Designing a minibinder for a bacterial CoA-binding domain-containing protein

How can one small protein complement a surface that mixes charged and polar loops with helices bearing alanine, valine and leucine? Polar groups need partners or water, while nonpolar groups tend toward burial. This site on a bacterial CoA-binding domain-containing protein poses that problem to a 71-residue minibinder.

Target sequence: MIELAERLLTEHRTIAVVGLSTNPEKAAHSVPAAMRAAGFHVLGVHPSATELLGEPAYRTLAEIPEPIGIVNVFRPAAEAPEIARQAVAIGAKALWLQQGIVSPEARRIAEEGGLDYVEDQCMAVVRALSGARKN

Starting binder: DEDEDEFAYDGDVFSPGHERQIRLILATLARLIAELEADPGASQEKIAELKELYVAHKRGLRRGIAAMRAR

Structure prediction before any mutation:
């Protein structure tokens, strides 16, 4: 479980965060910001923001114009199955639900679509514990 | 819905749900730091990185609670 999460951070540089927040007081901002500070390429999906963490913001995963390694989710568990379908559709390699978010249906969709799956773990904590960086 | 509050796309708004998310992260960090500090073989660099993450999230929590009270 933790070993898979650490391996995903070793193997992938590009993270698409669904629900990346513009508010620096929120975990949905500070966790992705910590990943960017460690050298990961972090892109955000948001319904209306024009920029997130110094990059263009996207309205959907499908609009992202580059390959995605990990889709990281900061949305309610009820939305996770649809996000899993979108992650499969764009050819992402993994789906990662933030700490506090679990979805048996999203897991099923992701794994049946060939994705590695992590839930209920904080990516920034796993990164700090593992020491993973990108340069 | 309480889940929707935790993840609302709400510009500057900070809610009790956002507070809960950060408290989960802080609890995990506190446990990991304590475990590593008790391990004589643990990397001091990893402990320092976990502590930096803890401080950053604690600061965000403090500011977010203050913003809720100001409303």
């Amino acid at each position: 479980m933790i070993e898979l999460a650490e391996r995903l951070l070793t193997e992938h540089r590009t993270i698409a965060v669904v629900g990346l927040s513009t508010n620096p007081e929120k975990a949905a901002h500070s966790v992705p910001a910590a990943m960017r500070a460690a050298g990961f390429h972090v892109l955000g999906v948001h319904p209306s923001a024009t920029e997130l963490l110094g990059e263009p913001a996207y309205r959907t995963l499908a609009e992202i114009p580059e390959p995605i390694g990990i889709v990281n989710v900061f949305r309610p568990a009820a939305e996770a199955p649809e996000i899993a379908r979108q992650a499969v559709a764009i050819g992402a390699k993994a789906l990662w639900l933030q700490q506090g978010i679990v979805s048996p249906e999203a897991r099923r969709i992701a794994e049946e679509g060939g994705l590695d799956y992590v839930e209920d773990q904080c990516m920034a904590v796993v990164r700090a514990l593992s020491g993973a960086r990108k340069n | 819905d309480e889940d929707e509050d935790e993840f609302a796309y709400d510009g500057d708004v900070f809610s009790p749900g956002h507070e809960r998310q950060i408290r989960l992260i802080l609890a995990t960090l506190a446990r990991l730091i304590a475990e590593l500090e008790a391990d004589p073989g643990a990397s001091q660099e990893k402990i320092a990185e976990l502590k930096e993450l803890y401080v950053a999230h604690k600061r965000g929590l403090r500011r977010g609670i203050a913003a809720m009270r100001a409303r």

All structures and effects on binding described here are computed, not measured. Each trial alters the parent sequence, the best design so far, and changes carry forward only where stated.

Problem: Trial 1 puts leucine in place of Ile22, which grazes target Glu25 and Ala27, and tyrosine in place of His57, which hydrogen-bonds to target Ser30. What follows?

Solution: Predicted binding is weaker. Leu22 rests against target Ala27, and Tyr57 touches target Ser30 without the hydrogen bond. The larger ring may fit poorly, but either change could be responsible.

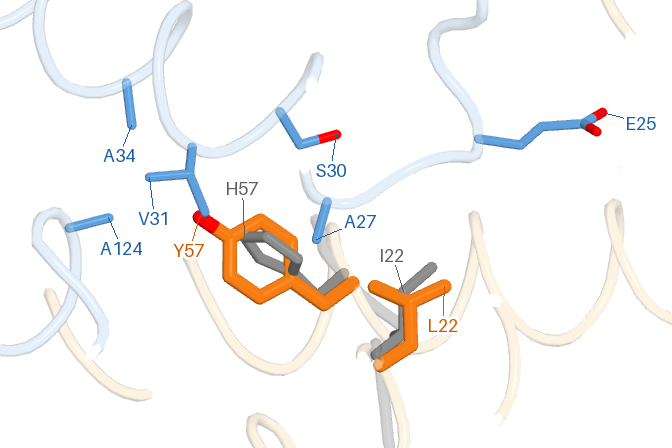
Tyrosine in place of His57 and leucine in place of Ile22 near target Ala27 and Ser30, with old side chains gray, new ones orange and target residues blue. The close-ups each come from a single predicted structure, whose polar contacts are dashed; some don't hold up in repeat predictions, and the text doesn't count them.

Problem: Trial 2 puts asparagine in place of Leu36, which brushes target Leu129, and leucine in place of His57, the partner of target Ser30. How does this compare?

Solution: Predicted binding is about the same. Asn36 has no steady target contact and Leu57 only skims target Ser30. New packing by binder Gln21, Ile22 and Leu50 may offset the lost hydrogen bond.

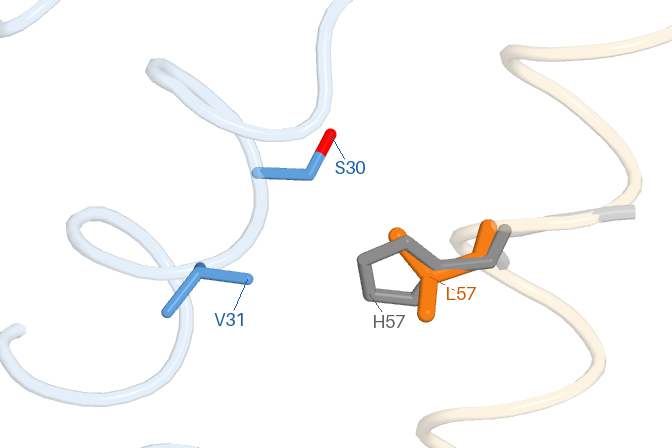
Leucine in place of His57, near target Ser30 and Val31.

Problem: Trial 3 tests glutamate in place of Leu36, the first-helix residue just reaching target Leu129. What happens?

Solution: The result is weaker predicted binding. Glu36 finds no steady target partner. Since asparagine is tolerated in trial 2, the cost may come from placing a charge in nonpolar surroundings.

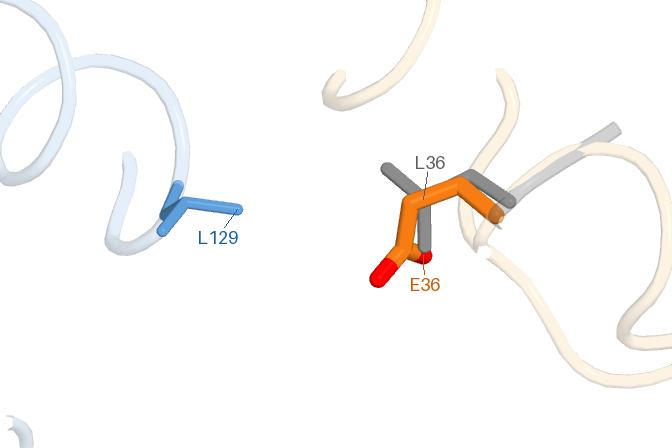
Glutamate in place of Leu36, near target Leu129.

Problem: Trial 4 puts serine in place of Asp12, whose backbone hydrogen-bonds to target Asn23, and tyrosine in place of Arg63, which lies against target Glu25. What is the effect?

Solution: Predicted binding weakens. Tyr63 still touches target Glu25, binder Ser12 and Ala8 hydrogen-bond to target Lys26, and binder Tyr9 bonds to target Arg75. The loop may sit less favorably despite these bonds, though neither change is isolated.

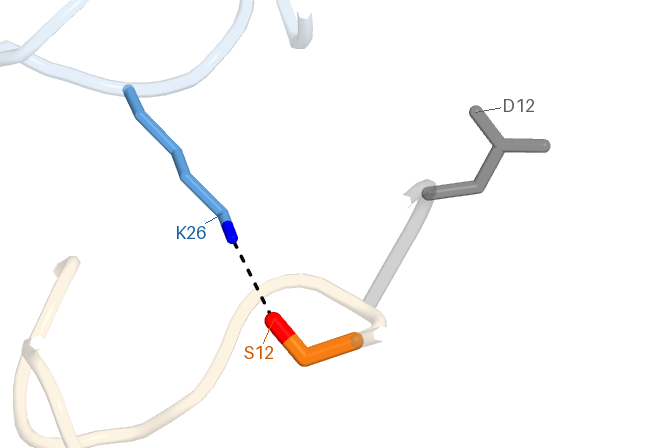
Serine in place of Asp12 near target Lys26, with the old binder overlaid on the new pose.

Problem: Trial 5 combines leucine in place of Phe14, which contacts target Glu25, with histidine in place of Leu53, which sits against target Ala124 and Val125. How does it fare?

Solution: Predicted binding is far weaker. The binder cannot be placed reliably, so its contacts are unknown. Losing the loop's aromatic ring or bringing polarity to a nonpolar patch could each contribute.

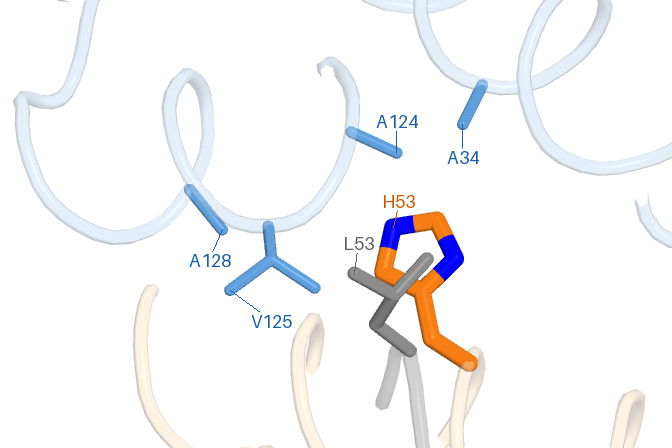
Histidine in place of Leu53, near target Ala124, Val125 and Ala128.

Problem: Binder Phe7 touches target Phe74, Arg75, Pro76 and Ile101, and its backbone hydrogen-bonds to that arginine. What does trial 6, tyrosine in place of Phe7, do?

Solution: Predicted binding hardly moves. Tyr7 keeps no steady target contact, suggesting that the original packing contributes less than its extent implies.

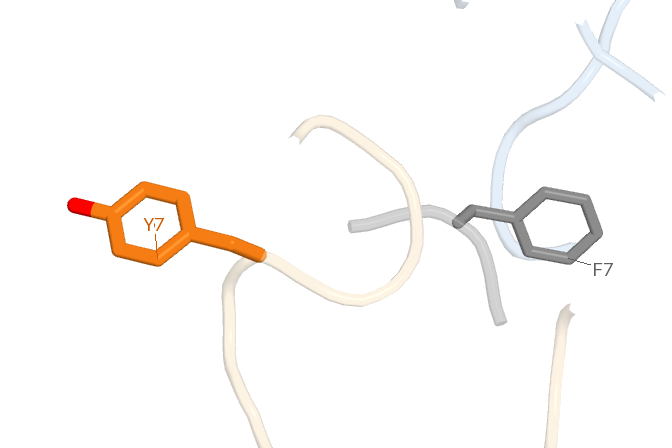
Tyrosine in place of Phe7, with the old binder overlaid on the new pose.

Problem: Trial 7 puts isoleucine in place of Phe7, removing the ring from that same target patch. What results?

Solution: Again, predicted binding is similar. Ile7 touches only target Ile101. New contacts elsewhere, including a salt bridge from binder Asp10 to target Lys26, may compensate, or the ring may simply be dispensable.

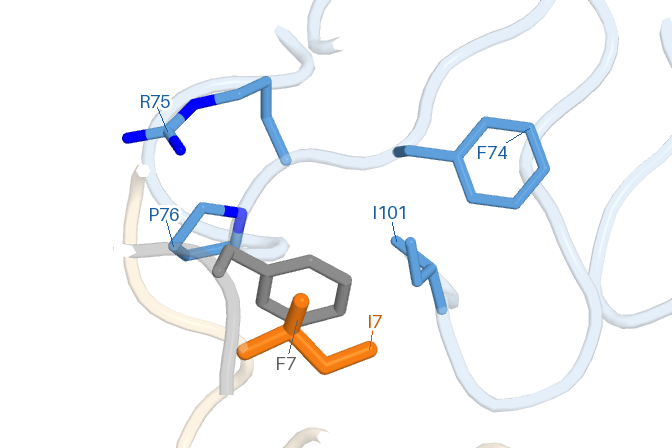
Isoleucine in place of Phe7, near target Phe74, Arg75, Pro76 and Ile101.

Problem: Trial 8 puts phenylalanine in place of both Glu49, which forms salt bridges with target Arg127 and Arg133, and Leu53, which meets target Ala124 and Val125. What do the rings do?

Solution: They leave predicted binding far weaker. Phe49 touches target Ala128 without the salt bridges, and Phe53 meets target Val31, Ala34 and Ala124. Binder Leu29, Leu50 and His57 lose packing. Lost charge pairing and excess bulk are both plausible causes.

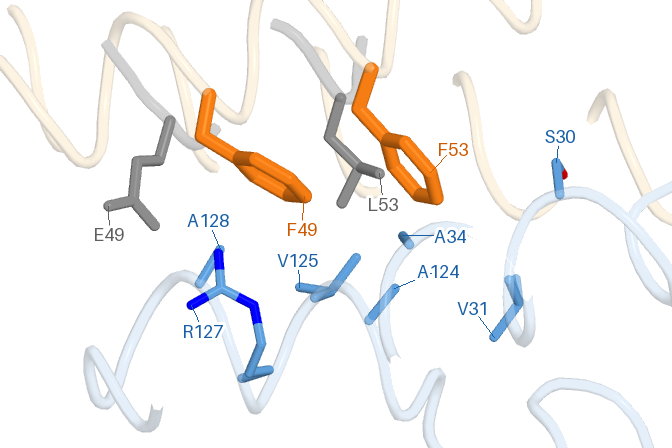
Phenylalanine in place of Leu53 and Glu49, near target Val31, Ala124, Arg127 and Ala128.

Problem: Trial 9 tests histidine in place of Phe14, the loop residue against target Glu25. How do the two rings compare?

Solution: With histidine, predicted binding is far weaker. His14 holds no steady target contact, although binder Gln21 gains a hydrogen bond to the backbone of target Gln99. A large nonpolar ring probably covers the carbons of target Glu25 better.

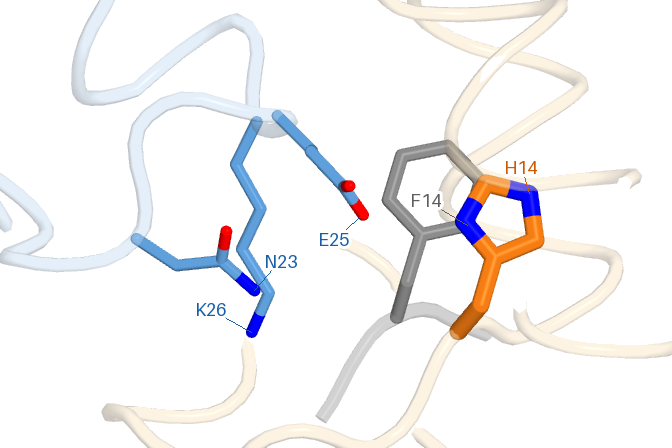
Histidine in place of Phe14, near target Asn23, Glu25 and Lys26.

Problem: Trial 10 puts serine in place of Tyr9 and valine in place of Ala56. Tyr9 hydrogen-bonds to the backbone of target Gly19 and touches target His46, Pro47 and Arg75, while Ala56 has no steady partner. What happens?

Solution: Predicted binding is stronger, and both changes enter the parent sequence. Ser9 makes no steady target contact, Val56 grazes target Ser30, and binder Phe7 loses some contacts. These contacts do not explain the gain, and neither change can be credited alone.

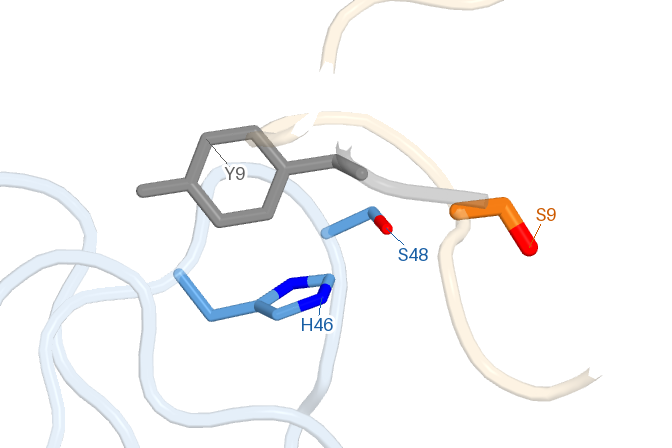
Serine in place of Tyr9 near target His46 and Ser48, with the old binder overlaid on the new pose.

Problem: Trial 11 puts isoleucine in place of Val13, whose backbone hydrogen-bonds to target Lys26, and glutamate in place of Arg63, beside target Glu25. What follows?

Solution: Little changes in predicted binding. Ile13 keeps the backbone bond, and Glu63 still touches target Glu25 despite their like charges. Water may screen the repulsion.

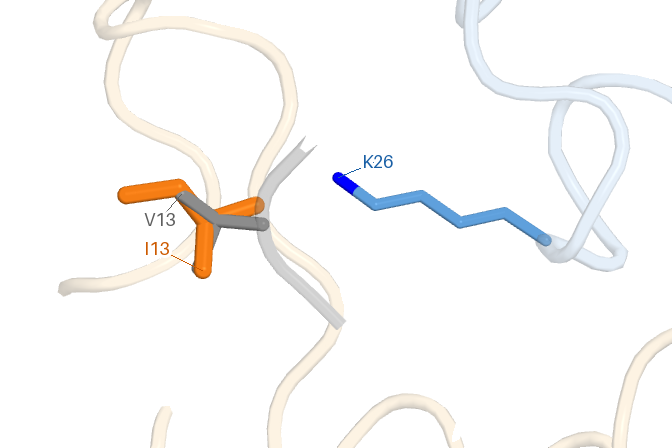
Isoleucine in place of Val13, near target Lys26.

Problem: Trial 12 tests aspartate in place of His18, a first-helix residue resting against target Lys26. What is the effect?

Solution: Predicted binding becomes stronger, and the change joins the parent sequence. Asp18 keeps the packing and adds a salt bridge to target Lys26, while binder Asp12 gains hydrogen bonds to target Ser21 and Thr22. The charge pair probably helps seat the neighboring loop.

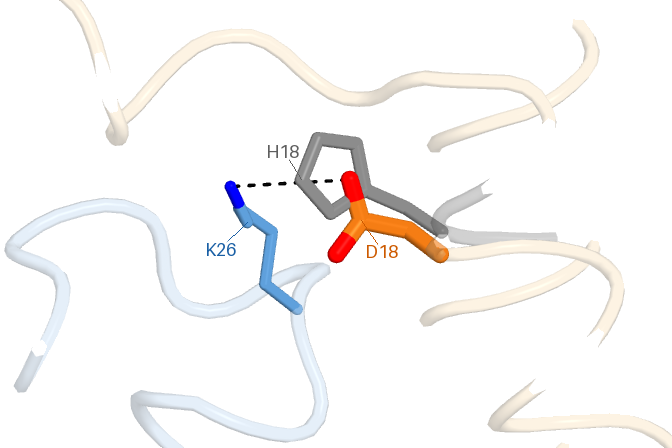
Aspartate in place of His18, near target Lys26.

Problem: Trial 13 puts serine in place of Leu24 and tyrosine in place of Lys46, which touch and hydrogen-bond to target Gln99 and Leu129, respectively. How does it fare?

Solution: Predicted binding stays roughly level. Ser24 keeps its backbone bond to target Gln99 and trades packing for another hydrogen bond. Tyr46 lies along target Leu129 to Gly131, bonding to the backbone of target Ser130. The exchanges appear to balance.

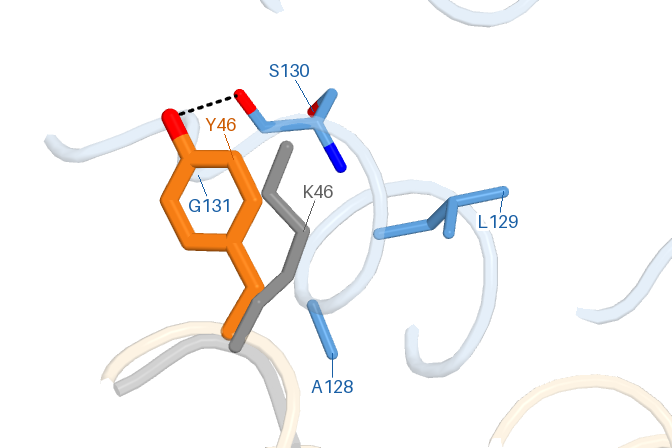
Tyrosine in place of Lys46, near target Leu129, Ser130 and Gly131.

Problem: Trial 14 puts valine in place of Phe14, now against target Glu25 and Lys26, and asparagine in place of Ala67, which skims target Glu25. What results?

Solution: This pair gives far weaker predicted binding. Val14 touches only target Glu25, to which Asn67 hydrogen-bonds. The loop's bonds rearrange, with binder Asp12 losing target Ser21. Given trial 9, the missing ring is the likelier cause.

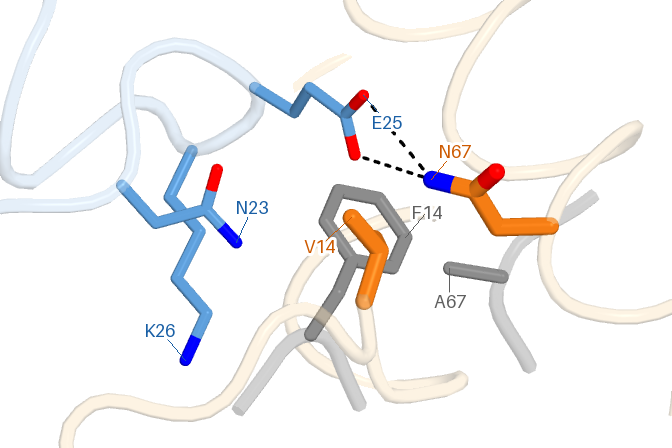
Valine in place of Phe14 and asparagine in place of Ala67, near target Glu25 and Lys26.

Problem: Trial 15 puts aspartate in place of Glu6, which lacks a steady target contact, and methionine in place of Leu61, which brushes target Glu25. What happens?

Solution: Predicted binding is essentially unchanged. Met61 remains marginal, while Asp6 forms a salt bridge with target Lys26. Ordering a loose loop may cost what that bridge provides.

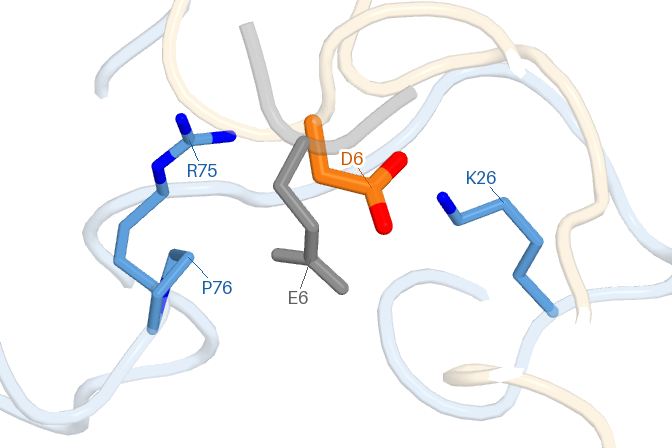
Aspartate in place of Glu6, near target Lys26, Arg75 and Pro76.

Problem: Trial 16 puts serine in place of Ala8, which grazes target Arg75, and aspartate in place of Glu49, the partner of target Arg127 and Arg133. How does this compare?

Solution: No clear shift appears in predicted binding. Ser8 has no steady partner, while Asp49 keeps both salt bridges and touches target Ala128. Charge seems to matter more here than length.

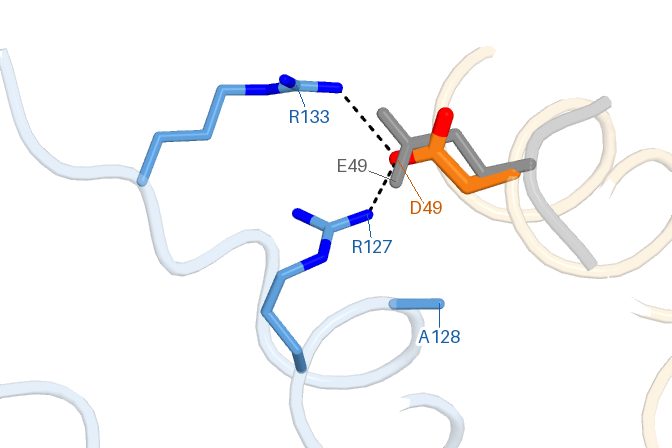
Aspartate in place of Glu49, near target Arg127, Ala128 and Arg133.

Problem: Trial 17 tests glutamate in place of Val13, now only lightly touching target Asn23 and Lys26. What does the charge do?

Solution: Predicted binding holds about steady. Glu13 makes the same faint contacts and no salt bridge, so it probably faces mostly water.

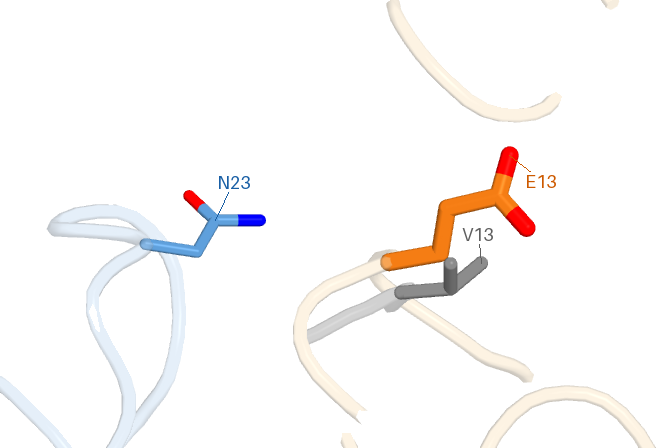
Glutamate in place of Val13, near target Asn23.

Problem: Trial 18 tests only serine in place of Ala8, at the edge of target Arg75. What follows?

Solution: Predicted binding remains much the same. The Ser8 backbone hydrogen-bonds to target Arg75, perhaps merely replacing a bond to water.

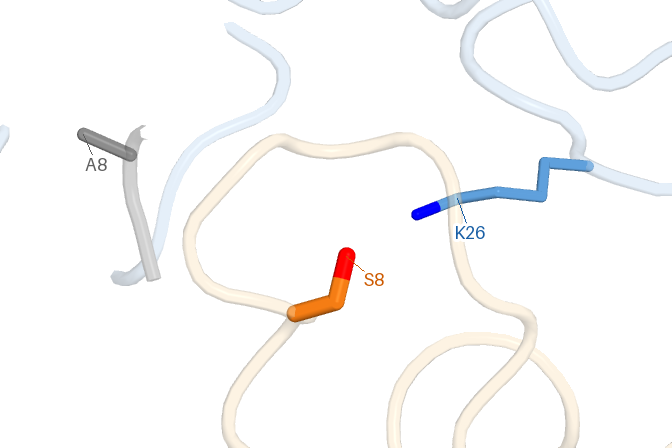
Serine in place of Ala8 near target Lys26, with the old binder overlaid on the new pose.

The best design comes from trial 12, with serine in place of Tyr9, aspartate in place of His18 and valine in place of Ala56. Its interface is modelled with confidence, and its predicted binding is far stronger than the starting binder's.

Final binder: DEDEDEFASDGDVFSPGDERQIRLILATLARLIAELEADPGASQEKIAELKELYVVHKRGLRRGIAAMRAR

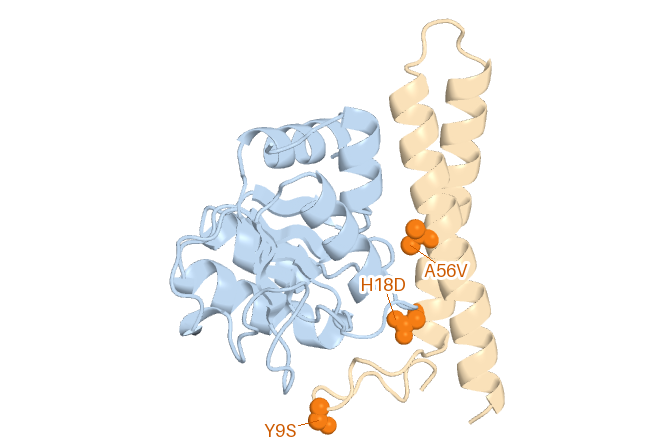
The final complex, with the target pale blue, the binder pale orange and changed side chains as orange spheres.

At target Glu25 and Lys26, the predictions favor phenylalanine at binder position 14 and an acid at 18, with binder Asp12 hydrogen-bonding to the same target loop. Along the target helix, they favor an acid of either length at 49 for target Arg127 and Arg133, while aliphatic binder residues Ile25, Leu29, Leu32, Leu50 and Leu53 cover the surface from target Cys122 to Leu129. Binder Gln21, Leu24 and Thr28 supply hydrogen bonds to target Gln99.

Binder positions 7, 8 and 13 appear tolerant, and the tyrosine at 9 is not needed. The predictions argue against replacing Phe14 or putting glutamate at 36 and, less certainly because the changes are paired, against removing the acid at 49 or placing a ring at 53.